# Mutating a minibinder against a V-type ATPase subunit family protein

The target was a V-type ATPase 116kDa subunit family protein from Micromonospora, possibly a single domain of it.

Target sequence: MEEIAFPVLVGAALVEGVKFTYSQLGLFLERRRLSRQGEQPSTPEDLEIPSSIEVNGPLQLRDDVVEQHESEIQILHSLLRVSQNYENLDGREPQLRIVLGKAKSILDAVYGQEFRFGNGDDATFKVQNRLEDVHGKAVGADMGVINHGGHAEVDNQVLRVHESGEFTGARIDRVG

Starting binder sequence: SKYVRLVIAIYDLKNGDKVVWSRTEEIPAEFQDVVFNITDEKKKKTLLFILFGIKVEDDDLKVEIKPEKLN

The predicted pose of the binder on its target:
């Protein structure tokens, strides 16, 4: 039995992951509301999937799966709604990762495809610096956490570091 | 602070509403309005399962979730 694991997302990938997931759970709840009112939910057109989220195959929304998970969807949607508005959103927070992981499991089941969060170019941190003369302290990139599957590219071109100067190419607290 | 402490209590409705089980947990502060404003019993049980892996399957068990008082 495969363990549900959700990556530590950072930067744009985190914001996109929370926002996309919240939006999708909201769509599922609206489809349930329309269905209970005897209306035919419209077939979803093209999904706008952020570049940090990868899916390898056709998406076919299964309303029976949405119905099976409706109680979970309601709770997850409410938690993600407050998360996306929180000033200090932290991709390492265990309870957020649990919420996102369970929501991802539901997305995978509803669409019949695996959603991979934190992939693509949005997970890449890129910095370019061009310095001629360094007289004080300079840091090319100061990064906190680069999640598993993330990439960092730091390109520093420093012509001269003087006797009183100090240049640090990159500072990283944790990788993976 | 960044976290809020809460007390989870489970009562047995068939045995004089006695507390069967209780535990203190922490949640991120941003979750507190959702957690403390749920009144529906099924939703409270679903919440416990999502956040803490706690399954309350017996319909005769009632769940209460309250903030822990700080001194």
């Amino acid at each position: 039995m495969e363990e549900i694991a959700f990556p530590v997302l950072v930067g744009a990938a985190l914001v996109e992951g929370v926002k996309f997931t919240y939006s999708q759970l909201g769509l599922f709840l609206e489809r349930r509301r329309l269905s209970r009112q005897g209306e035919q939910p419209s077939t979803p057109e093209d999904l706008e999937i952020p570049s940090s989220i990868e899916v390898n195959g056709p998406l076919q929304l299964r309303d029976d799966v949405v119905e099976q998970h409706e109680s979970e969807i309601q709770i997850l949607h409410s938690l993600l709604r407050v998360s996306q508005n929180y000033e200090n959103l932290d991709g390492r927070e265990p309870q957020l990762r649990i919420v996102l992981g369970k929501a991802k499991s539901i997305l995978d089941a509803v669409y019949g495809q695996e959603f991979r969060f934190g992939n693509g170019d949005d997970a890449t941190f890129k910095v370019q610096n061009r310095l001629e003369d360094v007289h004080g302290k300079a840091v090319g990139a100061d990064m906190g956490v680069i999640n598993h599957g993330g990439h960092a590219e730091v390109d520093n071109q420093v012509l001269r570091v003087h006797e009183s100067g100090e240049f640090t190419g990159a500072r990283i607290d944790r990788v993976g | 602070s960044k976290y809020v402490r809460l007390v989870i209590a489970i009562y047995d409705l068939k045995n004089g509403d006695k507390v069967v089980w209780s535990r203190t947990e922490e949640i991120p502060a941003e979750f507190q309005d959702v957690v403390f404003n749920i009144t529906d019993e099924k939703k409270k049980k679903t919440l416990l399962f999502i956040l803490f892996g706690i399954k309350v399957e017996d319909d005769d068990l009632k769940v209460e979730i309250k903030p822990e008082k700080l001194n």

All structures and effects described here were predicted by computation and assessed at the binding interface, not measured.

1. Y3K + E30L + T46P was predicted to impair binding severely, leaving no reliable binding position. Binder Y3 had hydrogen-bonded to target E93, E30 had rested on target Y86, and T46 on target S71, E72 and I75. Proline may have distorted the binder's second helix, but the three effects could not be separated.

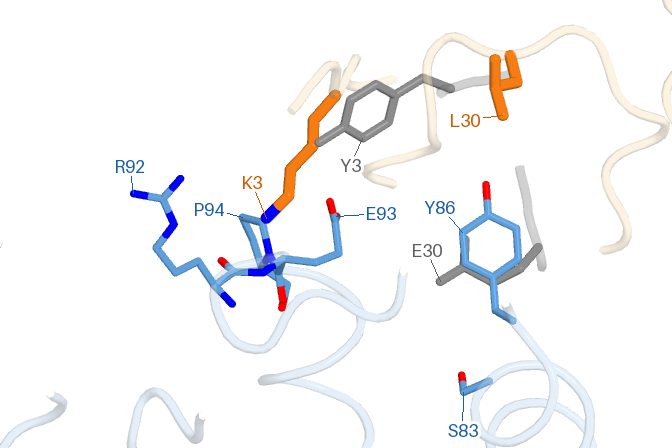
E30L and Y3K, overlaid on the earlier pose near target Y86 and E93, with old side chains gray, new ones orange and target residues blue. The close-ups each come from a single predicted structure, whose polar contacts are dashed; the text counts only contacts that most of the models share.

2. Y3R + E30T, also made from the starting design, came out far behind in the prediction. It could not be placed reliably either, even without the proline. Both candidates removed the binder's Y3 ring from target E93, suggesting that a positive charge is no substitute, although both also changed E30.

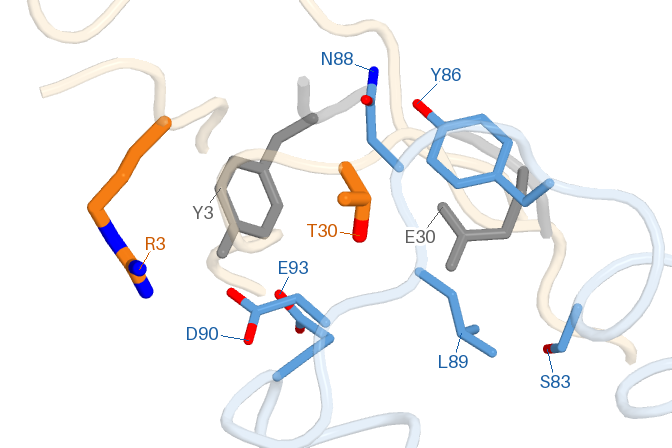
E30T and Y3R, overlaid on the earlier pose near target Y86 and E93.

3. F49S was predicted to be beneficial and gave the best design so far. In the binder's second helix, phenylalanine and serine alike only grazed target K102, but nearby binder L51 gained contact with target L79. Removing the bulky ring may have let the helix settle more favorably.

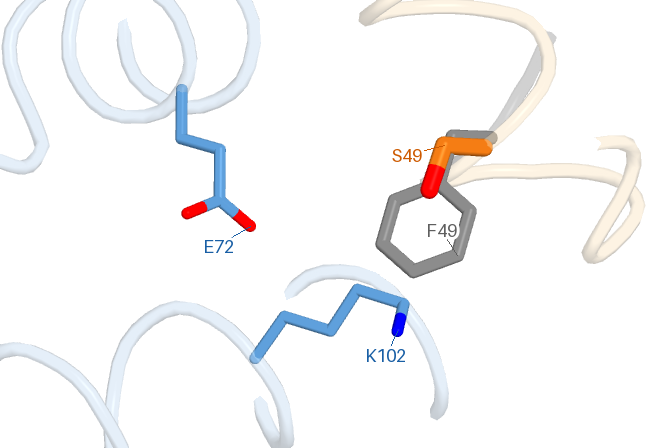
F49S beside target E72 and K102.

4. K2Q + T46V was predicted to be neutral and was not kept. Binder loop residue K2 lost its salt bridge to target D90, while valine, similar in shape to threonine, stayed against target S71 and E72 but left I75. Neither lost contact appeared essential.

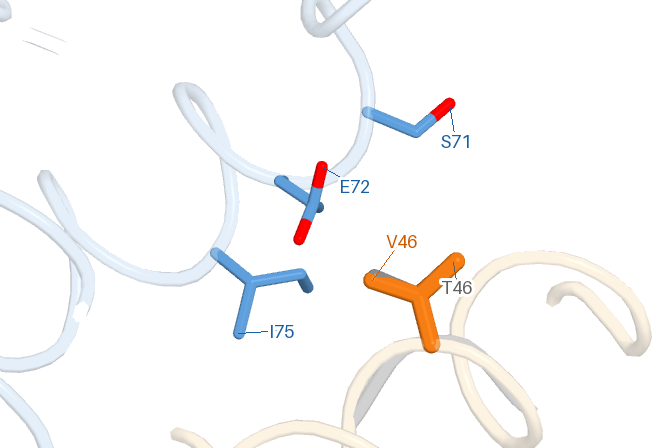
T46V beside target S71, E72 and I75.

5. V34S + F52D brought a large predicted loss. V34, in the binder's first helix, had nestled against target S78, L79 and V82; serine hydrogen-bonded to S78 but lost V82. Aspartate gave up F52's faint contact with target Q95, and binder L51 left target L79. The new hydrogen bonding apparently did not repay the lost nonpolar packing, though either mutation could have been responsible.

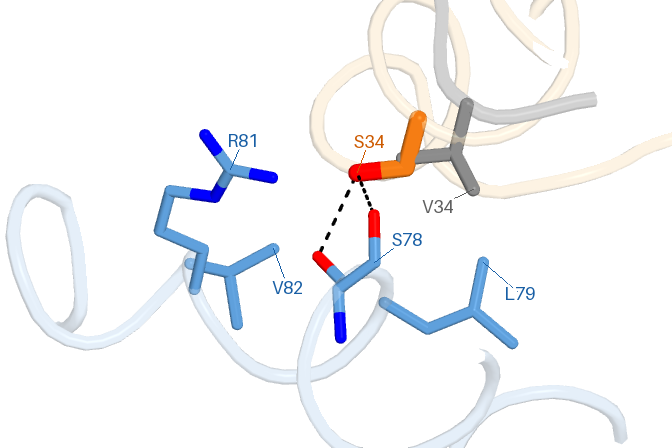
V34S beside target S78, L79 and V82.

6. I50Q was predicted to destabilize the complex greatly. From the binder's second helix, I50 had reached target E72, I75, L76 and K102; with glutamine, no dependable arrangement emerged. This single mutation suggests that a polar amide is poorly suited to the hydrophobic patch around target I75 and L76.

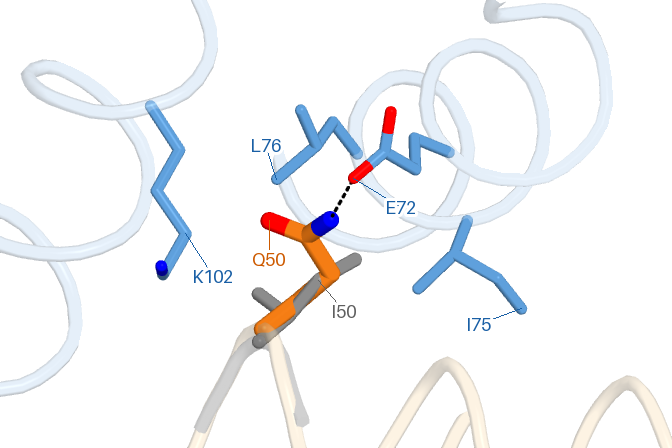
I50Q among target E72, I75, L76 and K102.

7. L13V + K43L was predicted to improve binding, and both mutations were carried forward. In the binder's second helix, K43 had met only target I75, whereas leucine also engaged S71 and Q74. Binder loop position 13 made no lasting target contact with either residue, so leucine's broader packing is the likelier explanation.

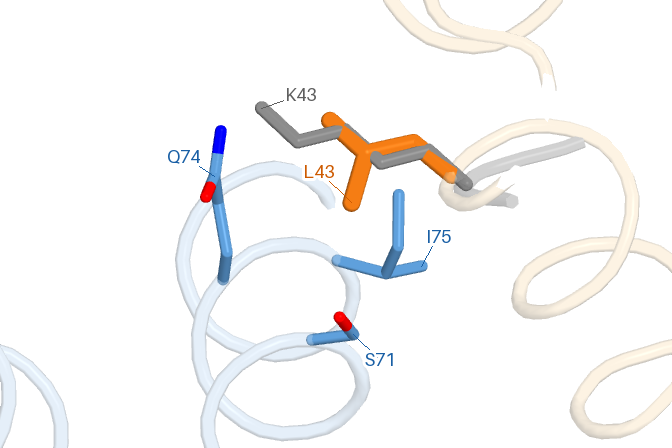
K43L beside target S71, Q74 and I75.

8. I50V + L51F came out behind the best design so far in the prediction. The shorter valine lost target K102. Phenylalanine kept target L79 and added Q95 and V99, with a backbone hydrogen bond to Q95, while binder F31 traded target V99 for V82. The shortened side chain, or competition between the rings, may have outweighed the added contacts.

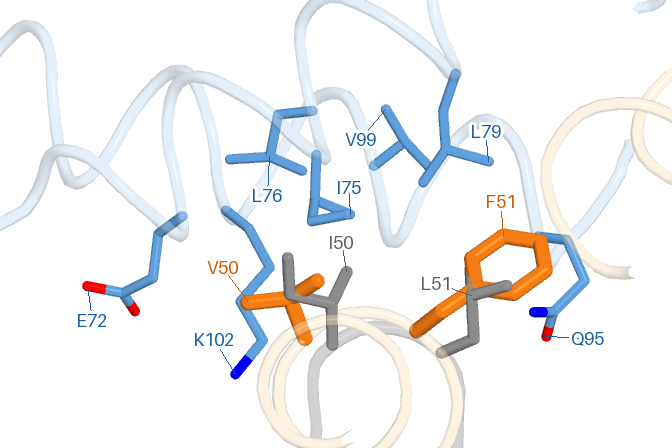
I50V and L51F near target I75, L79, Q95, V99 and K102.

9. K42I + S49I + F52Q was predicted to be strongly deleterious, with no trustworthy placement on the target. The original residues, all in the binder's second helix, had only brushed target S71, K102 and Q95, respectively. Such marginal contacts do not explain the result.

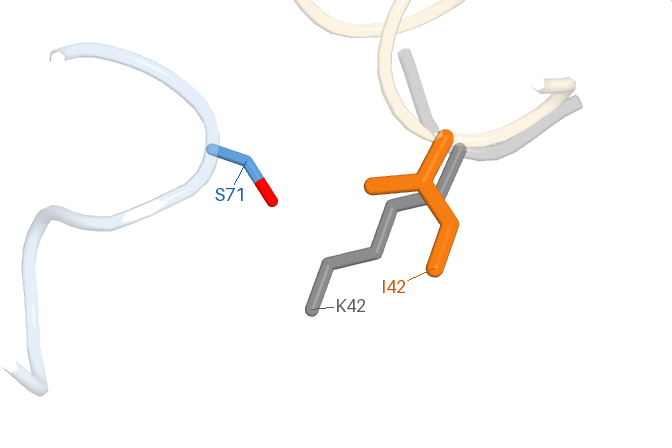
K42I, overlaid on the earlier pose near target S71.

10. I27A + F31L + S49Y produced a large predicted loss. F31, in the binder's first helix, had bridged target L79, Q95 and V99, but leucine reached only L79. Binder positions 27 and 49 had faint contacts at most. The ring's reach across two target helices probably mattered, although F31L was not tested alone.

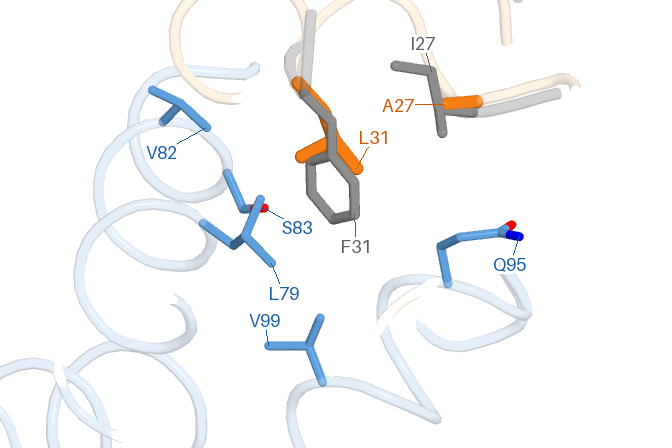
F31L and I27A near target L79, Q95 and V99.

11. I50Y + L51N was predicted to impair binding sharply, and no convincing complex formed in the model. Binder I50 and L51 had together covered target I75, L76 and L79. Tyrosine may have been too bulky for this aliphatic surface, and asparagine too polar.

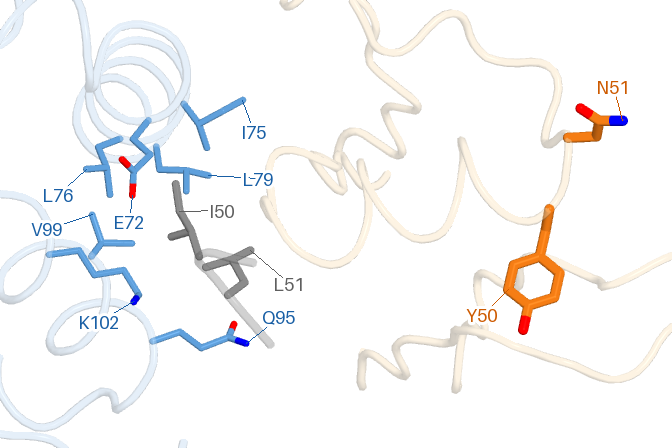
I50Y and L51N, overlaid on the earlier pose near target I75, L76 and L79.

12. Y3W + L43F + L51K fell far behind in the prediction, and the binder's placement became uncertain. The mutations replaced the tyrosine bonded to target E93, enlarged the residue facing target S71, Q74 and I75, and put a charge where leucine had met target L79. Burying a charge is generally costly, but any of the three could have contributed.

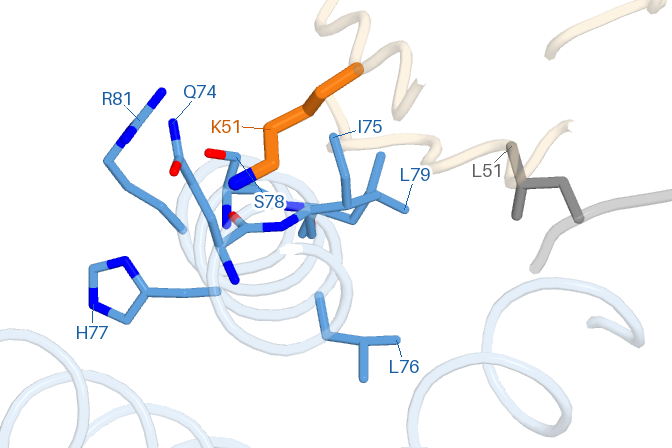
L51K, overlaid on the earlier pose near target I75, L76 and L79.

13. F31Y + L47P was predicted to be highly deleterious and yielded no reliable docking. Proline replaced a leucine lying against target I75 and probably disrupted the binder's second helix, since it cannot donate a backbone hydrogen bond. Tyrosine also added a hydroxyl to the ring that had faced target L79 and V99.

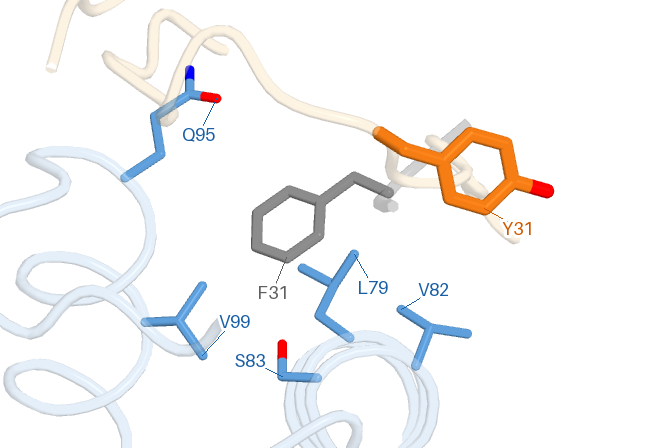
F31Y, overlaid on the earlier pose near target L79, Q95 and V99.

14. I27N + I50A was predicted to destabilize the complex severely, leaving its geometry unresolved. Binder I27 had only skimmed target Q95, though it might support the fold. Alanine was probably too small to fill I50's place against target I75 and L76, consistent with the losses that accompanied every other replacement there.

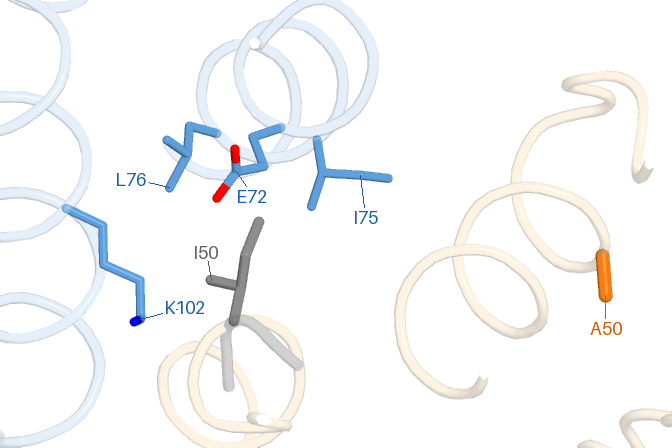
I50A, overlaid on the earlier pose near target E72, I75, L76 and K102.

15. Y11K + T24V + E30F gave a predicted gain and became the best design so far. E30, in the binder's first helix, had by then only grazed target V82; phenylalanine lay against target S83, Y86 and L89. Binder strand positions 11 and 24 made no lasting target contact before or after, so the new aromatic packing is the likeliest cause, though it was not isolated.

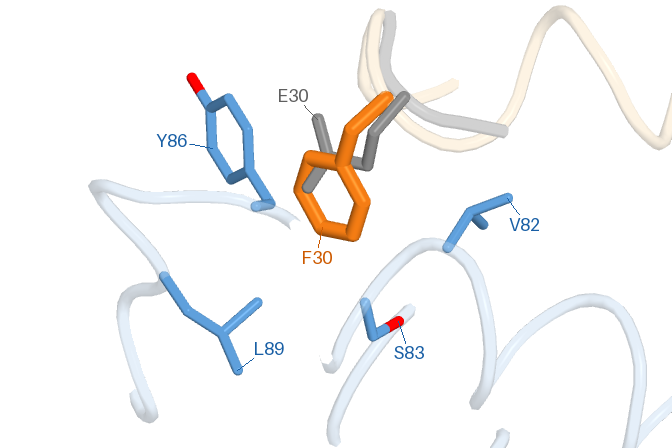
E30F beside target V82, S83, Y86 and L89.

16. F30Y came out about level in the prediction, and F30 was retained. Tyrosine preserved the contacts with target S83, Y86 and L89 and added V82. The shared ring seemed to do the work, with the hydroxyl merely tolerated.

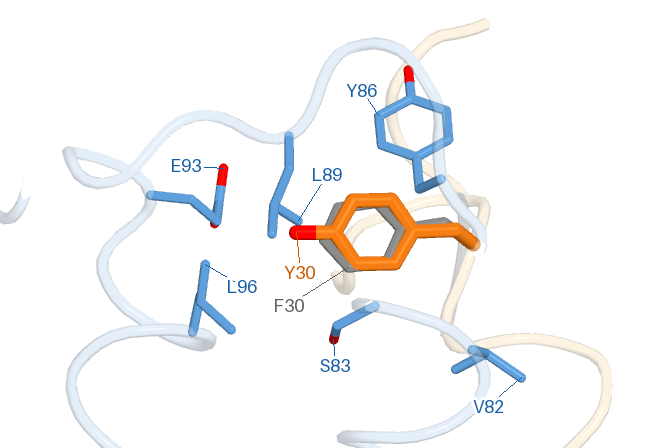
F30Y beside target V82, S83, Y86 and L89.

17. I27S + F31S + L43Y was predicted to impair binding greatly. Tyrosine kept L43's target partners, but serine at binder position 31 only skimmed target L79 and V82. Binder F30 shifted from target S83 and Y86 to Q95, L96 and V99, apparently filling the vacancy, and binder Y3 lost its packing against target E93. Removing F31 may thus have unsettled the surrounding interface, although the other mutations could have contributed.

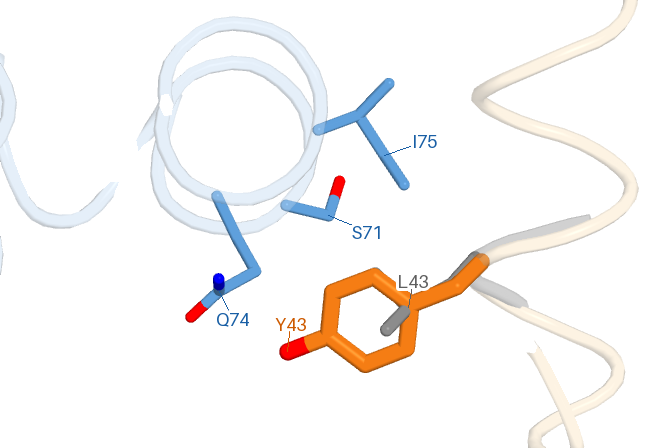
L43Y beside target S71, Q74 and I75.

The best design overall was candidate 15, carrying Y11K + L13V + T24V + E30F + K43L + F49S. It came out far ahead of the starting design in the prediction, with a confidently modelled interface.

Final binder sequence: SKYVRLVIAIKDVKNGDKVVWSRVEEIPAFFQDVVFNITDEKLKKTLLSILFGIKVEDDDLKVEIKPEKLN

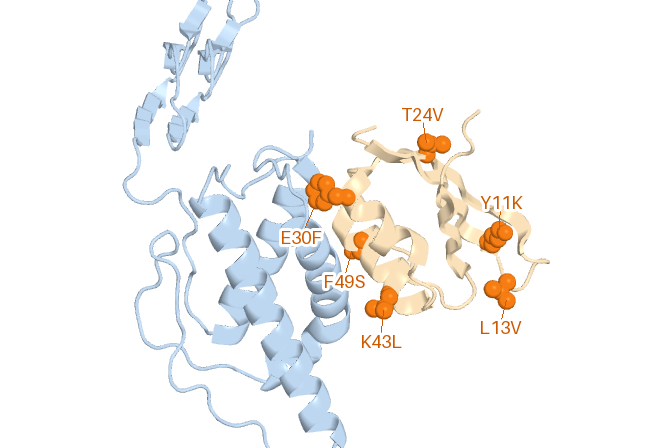
The final complex, with the target pale blue, the binder pale orange and side chains that differ from the start as orange spheres.

The predictions favor a binder that covers this target's helices with well-fitted nonpolar side chains. In the binder's first helix, that means phenylalanine or tyrosine at 30 against target Y86 and L89, phenylalanine at 31 spanning target L79 and V99, and valine at 34 against target V82. In its second helix, they favor leucines at 43, 47 and 51 along target I75 and L79 and, most clearly, isoleucine at 50 against target I75 and L76. Binder position 46 appears to accept threonine or valine, serine is preferred to phenylalanine at 49, and Y3 is best kept as the partner of target E93.

The predictions disfavor proline in the binder's second helix, polar or charged replacements at 31, 34, 50 and 51, and smaller side chains at 31 and 50. Most of these cautions rest on combined mutations, so they are less certain than the case against glutamine at 50.